User: A methionine on a strand, flanked by hydrophobic side chains with glutamates farther out, marks this site on the ferric uptake regulator (Fur family) from Caldicellulosiruptor. The starting design is a 67-residue minibinder.

Target: MNDINLLKEDLEKRGIKPSLIRIKVYEYLKKHRTHPTAEEVYLNLSKEIPTLSKTSVYNTLSLFVEKGLVQMLTIEENIARFDADTSVHGHFQCKVCCKIYDFLVEKESIQSYLDKNFDVEEIYVYYKGVCPYCKNKSLS

Starting binder: PPRSRRLSPRERRRMEDLIGLIEILQAALQRMAEDEAGGSPAAQRRRRRLQAMLRRALRRLRRYMNQ

Backbone model:
């Protein structure tokens, strides 16, 4: 459900003045949970906004990361992917189809492996392997 | 500096992705430096993460430049 008023509120809570491009980029990230690259965002939104530039998409994503509205994932070391879910959760990447899947993690359970004197600032859980779809395809 | 003649379409895409990552990181870090006095603990953690990501990305770019 993409309520424009809710999108505008999320932007304003982070100190981001709403604009057409900013709303559309944020909406795309929330709707399509595909962990897109900046180019993927640009290519898809340019279908709706013919005058859209790569530069304006990159600037918008940079602003969103700076303000903490979205997070940048680097599960693939050279590629920035973007996720509007900034909560602590896990990501699985299939090495065959390259899709990235979200999964829930128990933060307290993971942190218990460290001495409590460590000041844990960030937790990232990345799995790489073969997803069920690609695994079943190779078995058939 | 001269480019490798063997730069495949996949290698070119990876390098272009890396340059895009660097641009986003640099722009975000520049904005954070300009807003330095207002940084919350969460913003400080994001800044440190982005700095680490930038250092790693720049190291990888140098490897492409040295081919």
């Amino acid at each position: 459900m993409n309520d424009i008023n809710l999108l505008k509120e999320d932007l304003e809570k982070r100190g981001i003045k709403p604009s057409l491009i900013r709303i559309k980029v944020y909406e795309y990230l929330k709707k399509h949970r595909t962990h897109p690259t900046a180019e993927e965002v640009y290519l898809n939104l340019s279908k709706e906004i013919p005058t859209l530039s790569k530069t304006s998409v990159y600037n918008t994503l940079s602003l969103f990361v700076e303000k903490g509205l979205v997070q940048m994932l680097t599960i693939e070391e050279n590629i920035a992917r973007f996720d509007a879910d900034t909560s602590v959760h896990g990501h699985f990447q299939c090495k065959v189809c390259c899709k990235i899947y979200d999964f829930l993690v128990e933060k307290e359970s993971i942190q218990s492996y460290l001495d409590k004197n460590f000041d844990v600032e960030e937790i990232y859980v990345y799995y790489k392997g073969v997803c069920p779809y690609c695994k079943n395809k190779s078995l058939s | 500096p001269p480019r490798s003649r063997r730069l495949s379409p996949r290698e070119r895409r990876r390098m272009e992705d890396l340059i895009g990552l660097i641009e986003i990181l640099q722009a975000a870090l520049q904005r954070m430096a300009e807003d330095e006095a207002g940084g919350s603990p969460a913003a400080q953690r994001r800044r440190r993460r982005l700095q680490a990501m930038l250092r790693r990305a720049l190291r990888r770019l140098r490897r492409y430049m040295n081919q």

How do they meet?

Reply: All structures and outcomes here come from computation, with no affinity measured. That methionine is target M72, covered by L21, I24 and L25 from the binder's first helix and M53 from its second. Binder arginines reach toward target E66, E77, E121 and E122.

User: Each candidate mutates the best binder so far, the parent, and is compared with it. What do L25Y, R31T and R49T do together?

Reply: They cause a large predicted loss. In the parent, L25 touches target M72, R31 lies against target L63 and E66, and R49 forms a salt bridge with target E122 and hydrogen bonds with target Y124 and the M72 backbone. The candidate cannot be placed reliably, and no single mutation can be blamed.

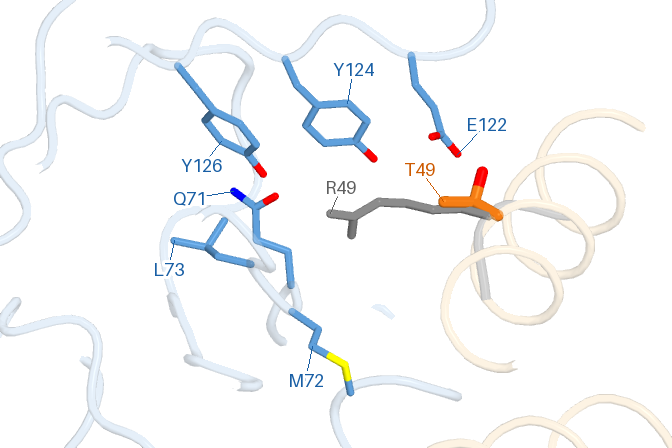
R49T overlaid on the parent's pose near target M72, E122 and Y124, with the old side chain gray, the new one orange and target residues blue. Each close-up shows one of several predicted models, with close polar atoms joined by dashes; a bond that most other predictions lack is treated as absent in the text.

User: What about R14A, in the binder's first helix?

Reply: Predicted affinity holds steady. Arginine and alanine both merely graze target N78, so the long side chain seems to contribute little. The parent stays.

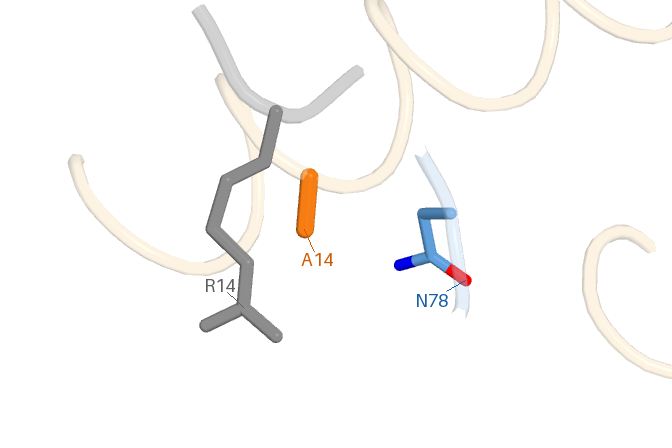
R14A beside target N78.

User: And A27G, farther along that helix?

Reply: Predicted affinity rises, and this candidate becomes the parent. Either residue only brushes target S62, so the contacts do not explain the gain.

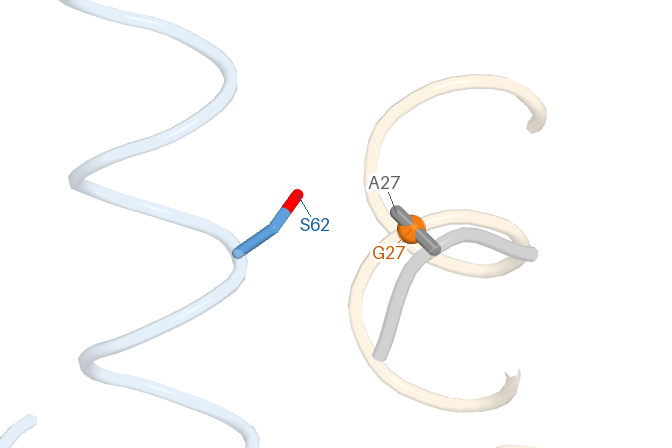
A27G beside target S62.

User: How does R46Y fare in the second helix?

Reply: Predicted affinity falls sharply. Binder R46 hydrogen-bonds to the backbone of target E66 and rests on target G68, despite the nearby positive charge of target R14. With tyrosine there is no dependable pose, perhaps because its rigid ring cannot reproduce that bond.

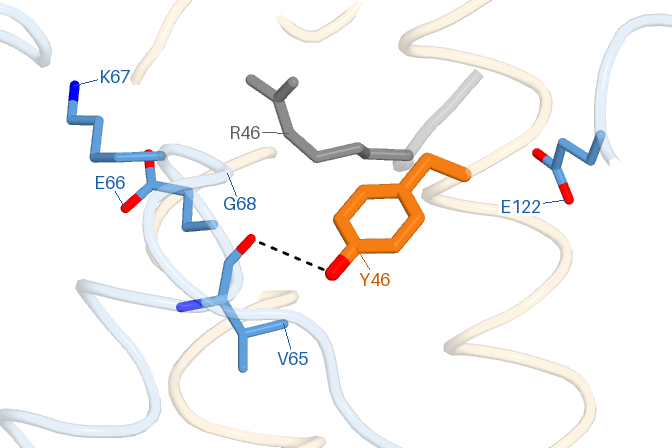
R46Y near target E66, G68 and E122.

User: What if the side chain is removed, with R46G?

Reply: That is also a large predicted loss, with the binder's placement uncertain. Glycine has nothing to reach the target backbone with, which suggests that tyrosine's bulk is not the whole problem.

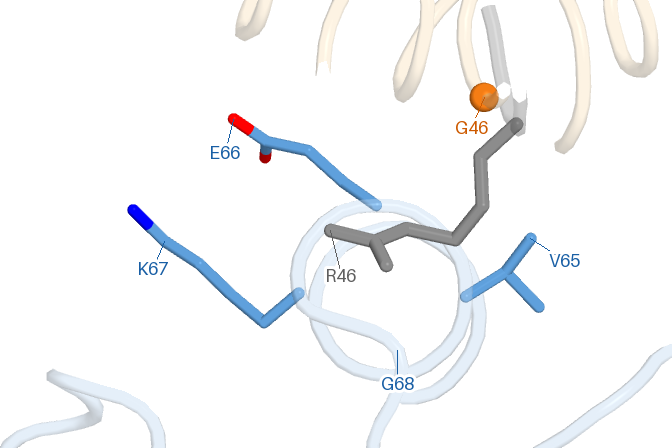
R46G near target V65 through G68.

User: And a small polar residue, R46S?

Reply: Again predicted affinity falls steeply, and no trustworthy pose emerges. Serine can donate a hydrogen bond, but only at short range. All three replacements remove the like charge near target R14, so arginine's reach and backbone bond probably outweigh that repulsion. The binder keeps R46.

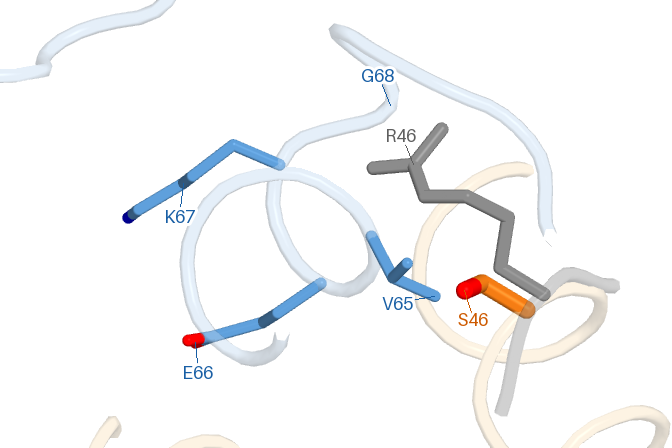
R46S near target V65 through G68.

User: What happens with D17H and L21I in the first helix, plus L58Q in the second?

Reply: Predicted affinity is about unchanged, so none is kept. Histidine retains aspartate's contact with target I79 and adds target T37. Isoleucine retains leucine's contacts with target M72 and A80 and adds target I79. Binder position 58 makes no lasting contact either way. Elsewhere, binder R49 loses its salt bridge to target E122, so the shifts may cancel.

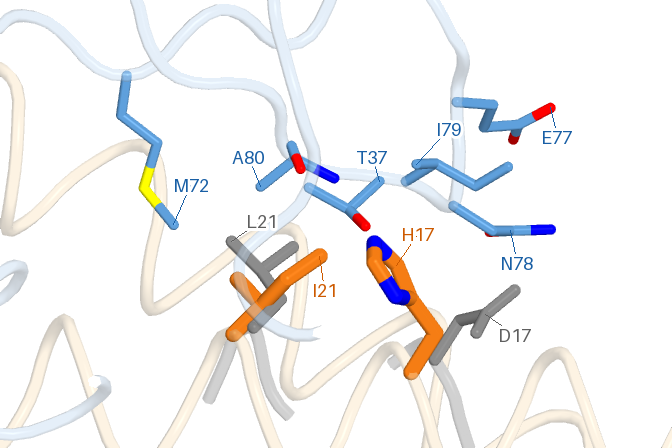
L21I and D17H with target T37, M72, I79 and A80.

User: How about L21P, I24T and R31K, all in the first helix?

Reply: The predicted loss is large, with no reliable pose to inspect. In the parent, L21 and I24 cover target Y58, M72, A80 and F82, while R31 meets target L63 and E66. Proline can break a helix, threonine offers less hydrophobic surface, and lysine lacks arginine's broad tip; any could contribute.

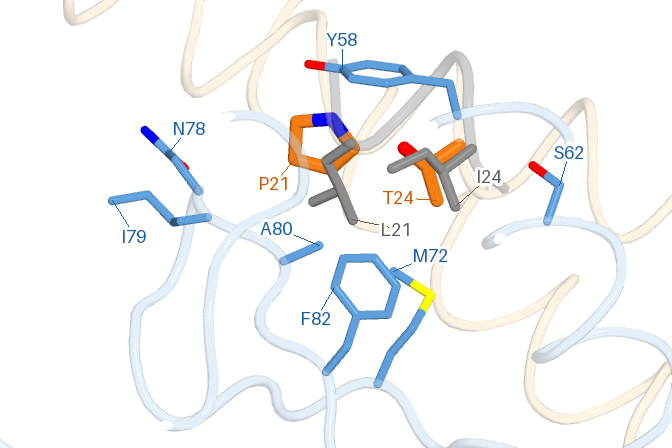
I24T and L21P overlaid on the parent's pose near target Y58, M72, A80 and F82.

User: And R31N with R48L and Y64L in the second helix?

Reply: Predicted affinity falls a long way. Asparagine still touches target E66 but loses target L63. R48L removes a salt bridge to target E121, although binder R45 forms one instead, and Y64L gives up a faint contact with target N78. Binder R49 also loses its hydrogen bonds to target M72 and Y124. These effects cannot be separated.

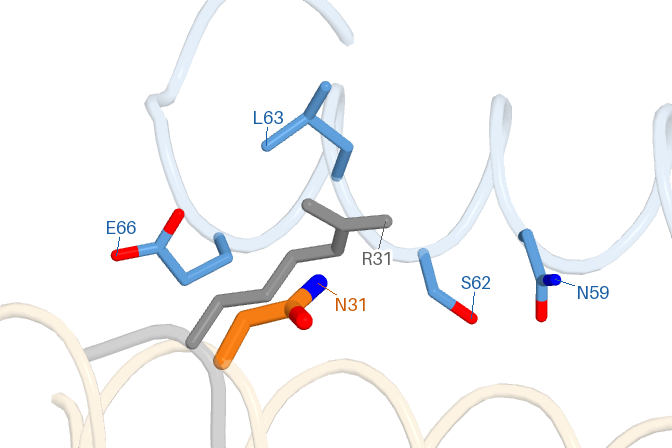
R31N near target L63 and E66.

User: What does R31D do alone?

Reply: It brings a large predicted loss and leaves the pose unresolved. Arginine lies along target L63 and E66, whereas aspartate is short and would put a negative charge near that glutamate. Length and charge both plausibly matter here.

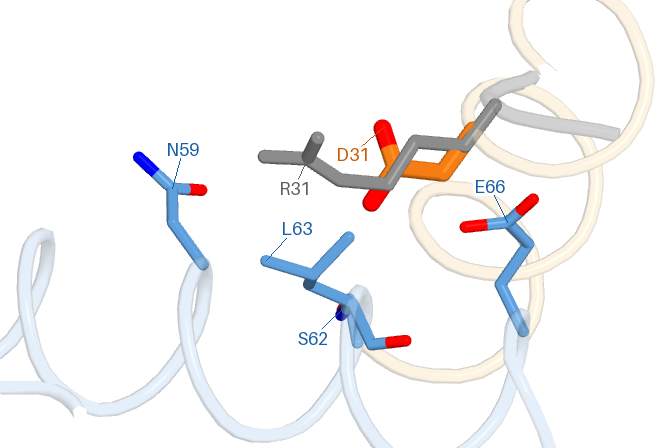
R31D overlaid on the parent's pose near target L63 and E66.

User: What about L21M?

Reply: A large predicted gain makes this the new parent. Leucine contacts target M72 and A80, while methionine lies along the target loop at N78, I79 and A80. Its longer, unbranched chain may follow that loop better than leucine or isoleucine can. The gain comes even though binder R49 loses its salt bridge to target E122.

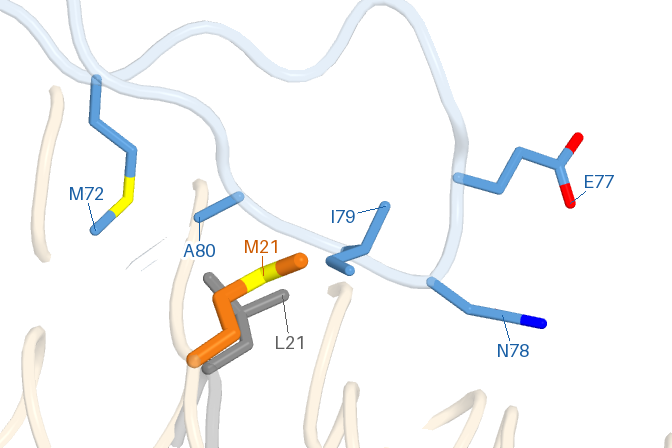
L21M with target M72, N78, I79 and A80.

User: How do G20D and L25A in the first helix fare with M53I in the second?

Reply: Predicted affinity rises, and all three pass into the parent. Where glycine hardly reaches target Y58, aspartate rests against it and forms a hydrogen bond, though close to the negative charge of target E39. Alanine largely withdraws from target M72, while isoleucine keeps methionine's contacts with target M72 and T74. The salt bridge from binder R49 to target E122 returns. The new hydrogen bond may help, but no candidate isolates it.

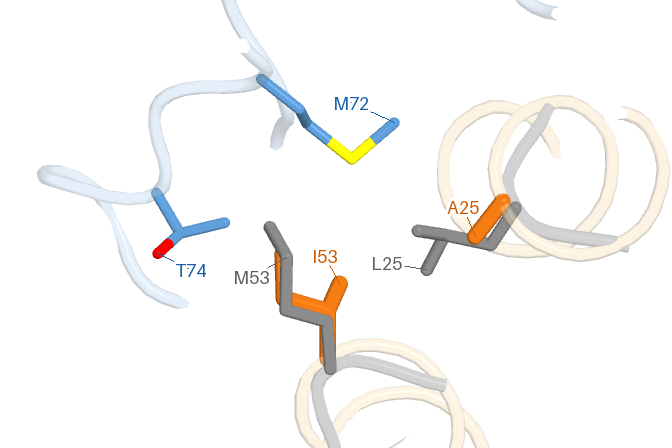
M53I and L25A beside target M72 and T74.

User: And D35E, in the loop between the helices?

Reply: There is no appreciable predicted change, and the parent stands. Both acids form a salt bridge with target K67 while sitting near target E66, so the balance of attraction and repulsion appears similar.

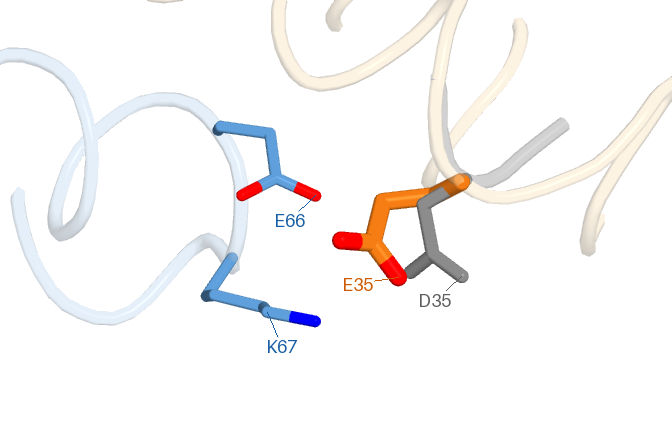
D35E near target E66 and K67.

User: What about A37E in the same loop?

Reply: Predicted affinity stays level. Neither residue makes a sustained contact with the target, and the mutation is not kept.

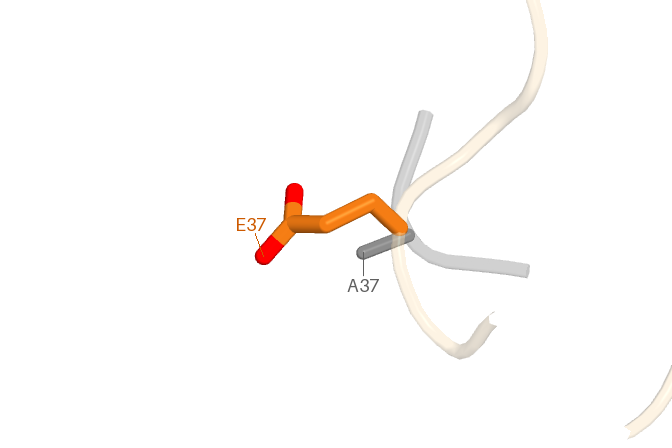
A37E, with no target residue close enough to draw.

User: Suppose A37E comes with D17G and R31F?

Reply: That combination gives a predicted loss. Glycine gives up aspartate's contact with target I79 and only skims target N78. Phenylalanine keeps arginine's contacts with target L63 and E66 and adds target S62, but carries no charge. Since A37E alone is neutral, the likelier causes are lost packing or helix stability at binder position 17, lost charge at 31, or both.

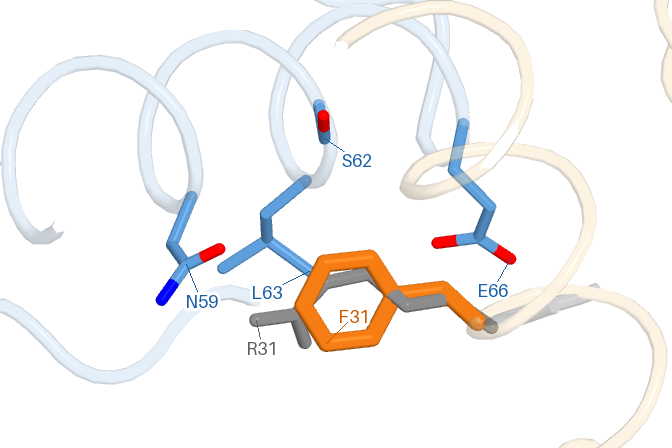
R31F near target S62, L63 and E66.

User: What does I24M do in the first helix?

Reply: Predicted affinity falls. Isoleucine sits among target Y58, L61, M72 and F82. Methionine keeps both aromatic contacts and the backbone hydrogen bond to target S62, but trades target L61 and M72 for packing against target A38 and S62. The branched shape probably fits this patch better.

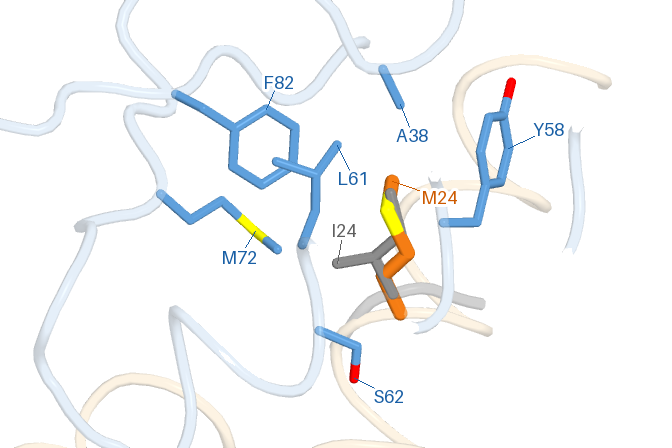
I24M among target A38, Y58, L61, S62, M72 and F82.

User: And P1M, at the binder's N-terminus?

Reply: The prediction is essentially the same as for the parent, which stays. Neither proline nor methionine engages the target consistently.

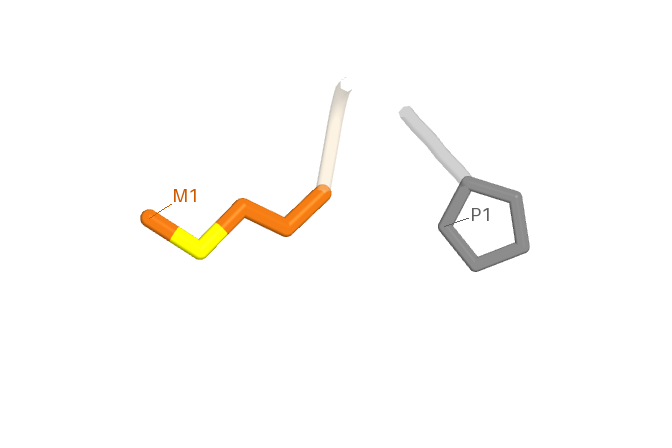
P1M, with the parent overlaid on the candidate's pose and no target residue nearby.

User: What about M32Y in the first helix, A37E in the loop and R47A in the second helix?

Reply: Predicted affinity hardly moves, and none is carried forward. Methionine rests against target E66, whereas tyrosine only grazes it, so that contact may be dispensable. Binder positions 37 and 47 have no regular partner before or after.

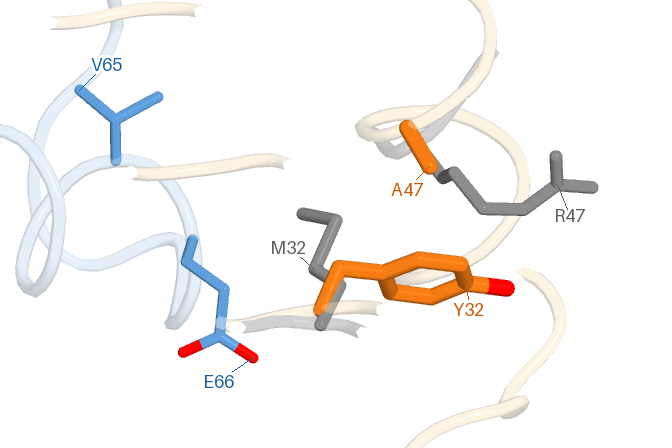
M32Y and R47A, with target V65 and E66.

User: Which design is best overall, and what does this target want from a binder?

Reply: The best carries G20D, L21M, L25A, A27G and M53I, a large predicted gain over the start, with a confidently modelled interface.

Final binder: PPRSRRLSPRERRRMEDLIDMIEIAQGALQRMAEDEAGGSPAAQRRRRRLQAILRRALRRLRRYMNQ

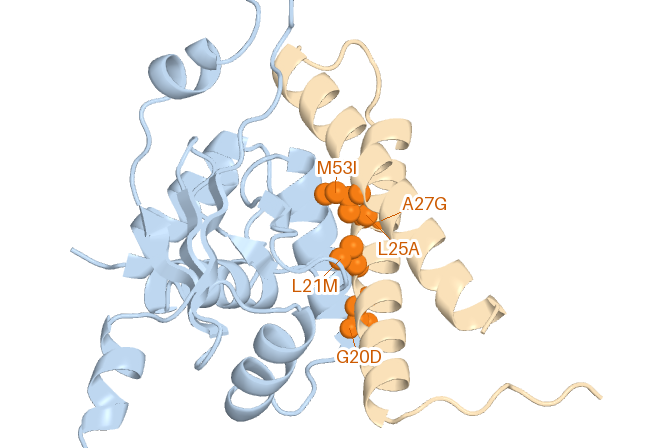
The whole final complex, with the target pale blue, the binder pale orange and side chains that differ from the start as orange spheres.

The predictions favor a hydrophobic center with specific shapes: flexible methionine at binder position 21 along target N78 to A80, and branched isoleucine at 24 against target Y58, L61, M72 and F82. Binder D20, bonded to target Y58, is favored as part of a set with a small A25 and a hydrophobic I53. Glycine is preferred to alanine at 27, for unclear reasons.

Around that center, they favor binder arginines, most clearly R31 against target L63 and E66, and R46 reaching the target E66 backbone. Binder R48, R49 and R60 pair with target E121, E122 and E77 respectively, though their individual worth is untested.

They argue against aspartate at binder position 31, methionine at 24, and tyrosine, glycine or serine at 46. The mutations tried alone at 1, 14, 35 and 37 make little predicted difference.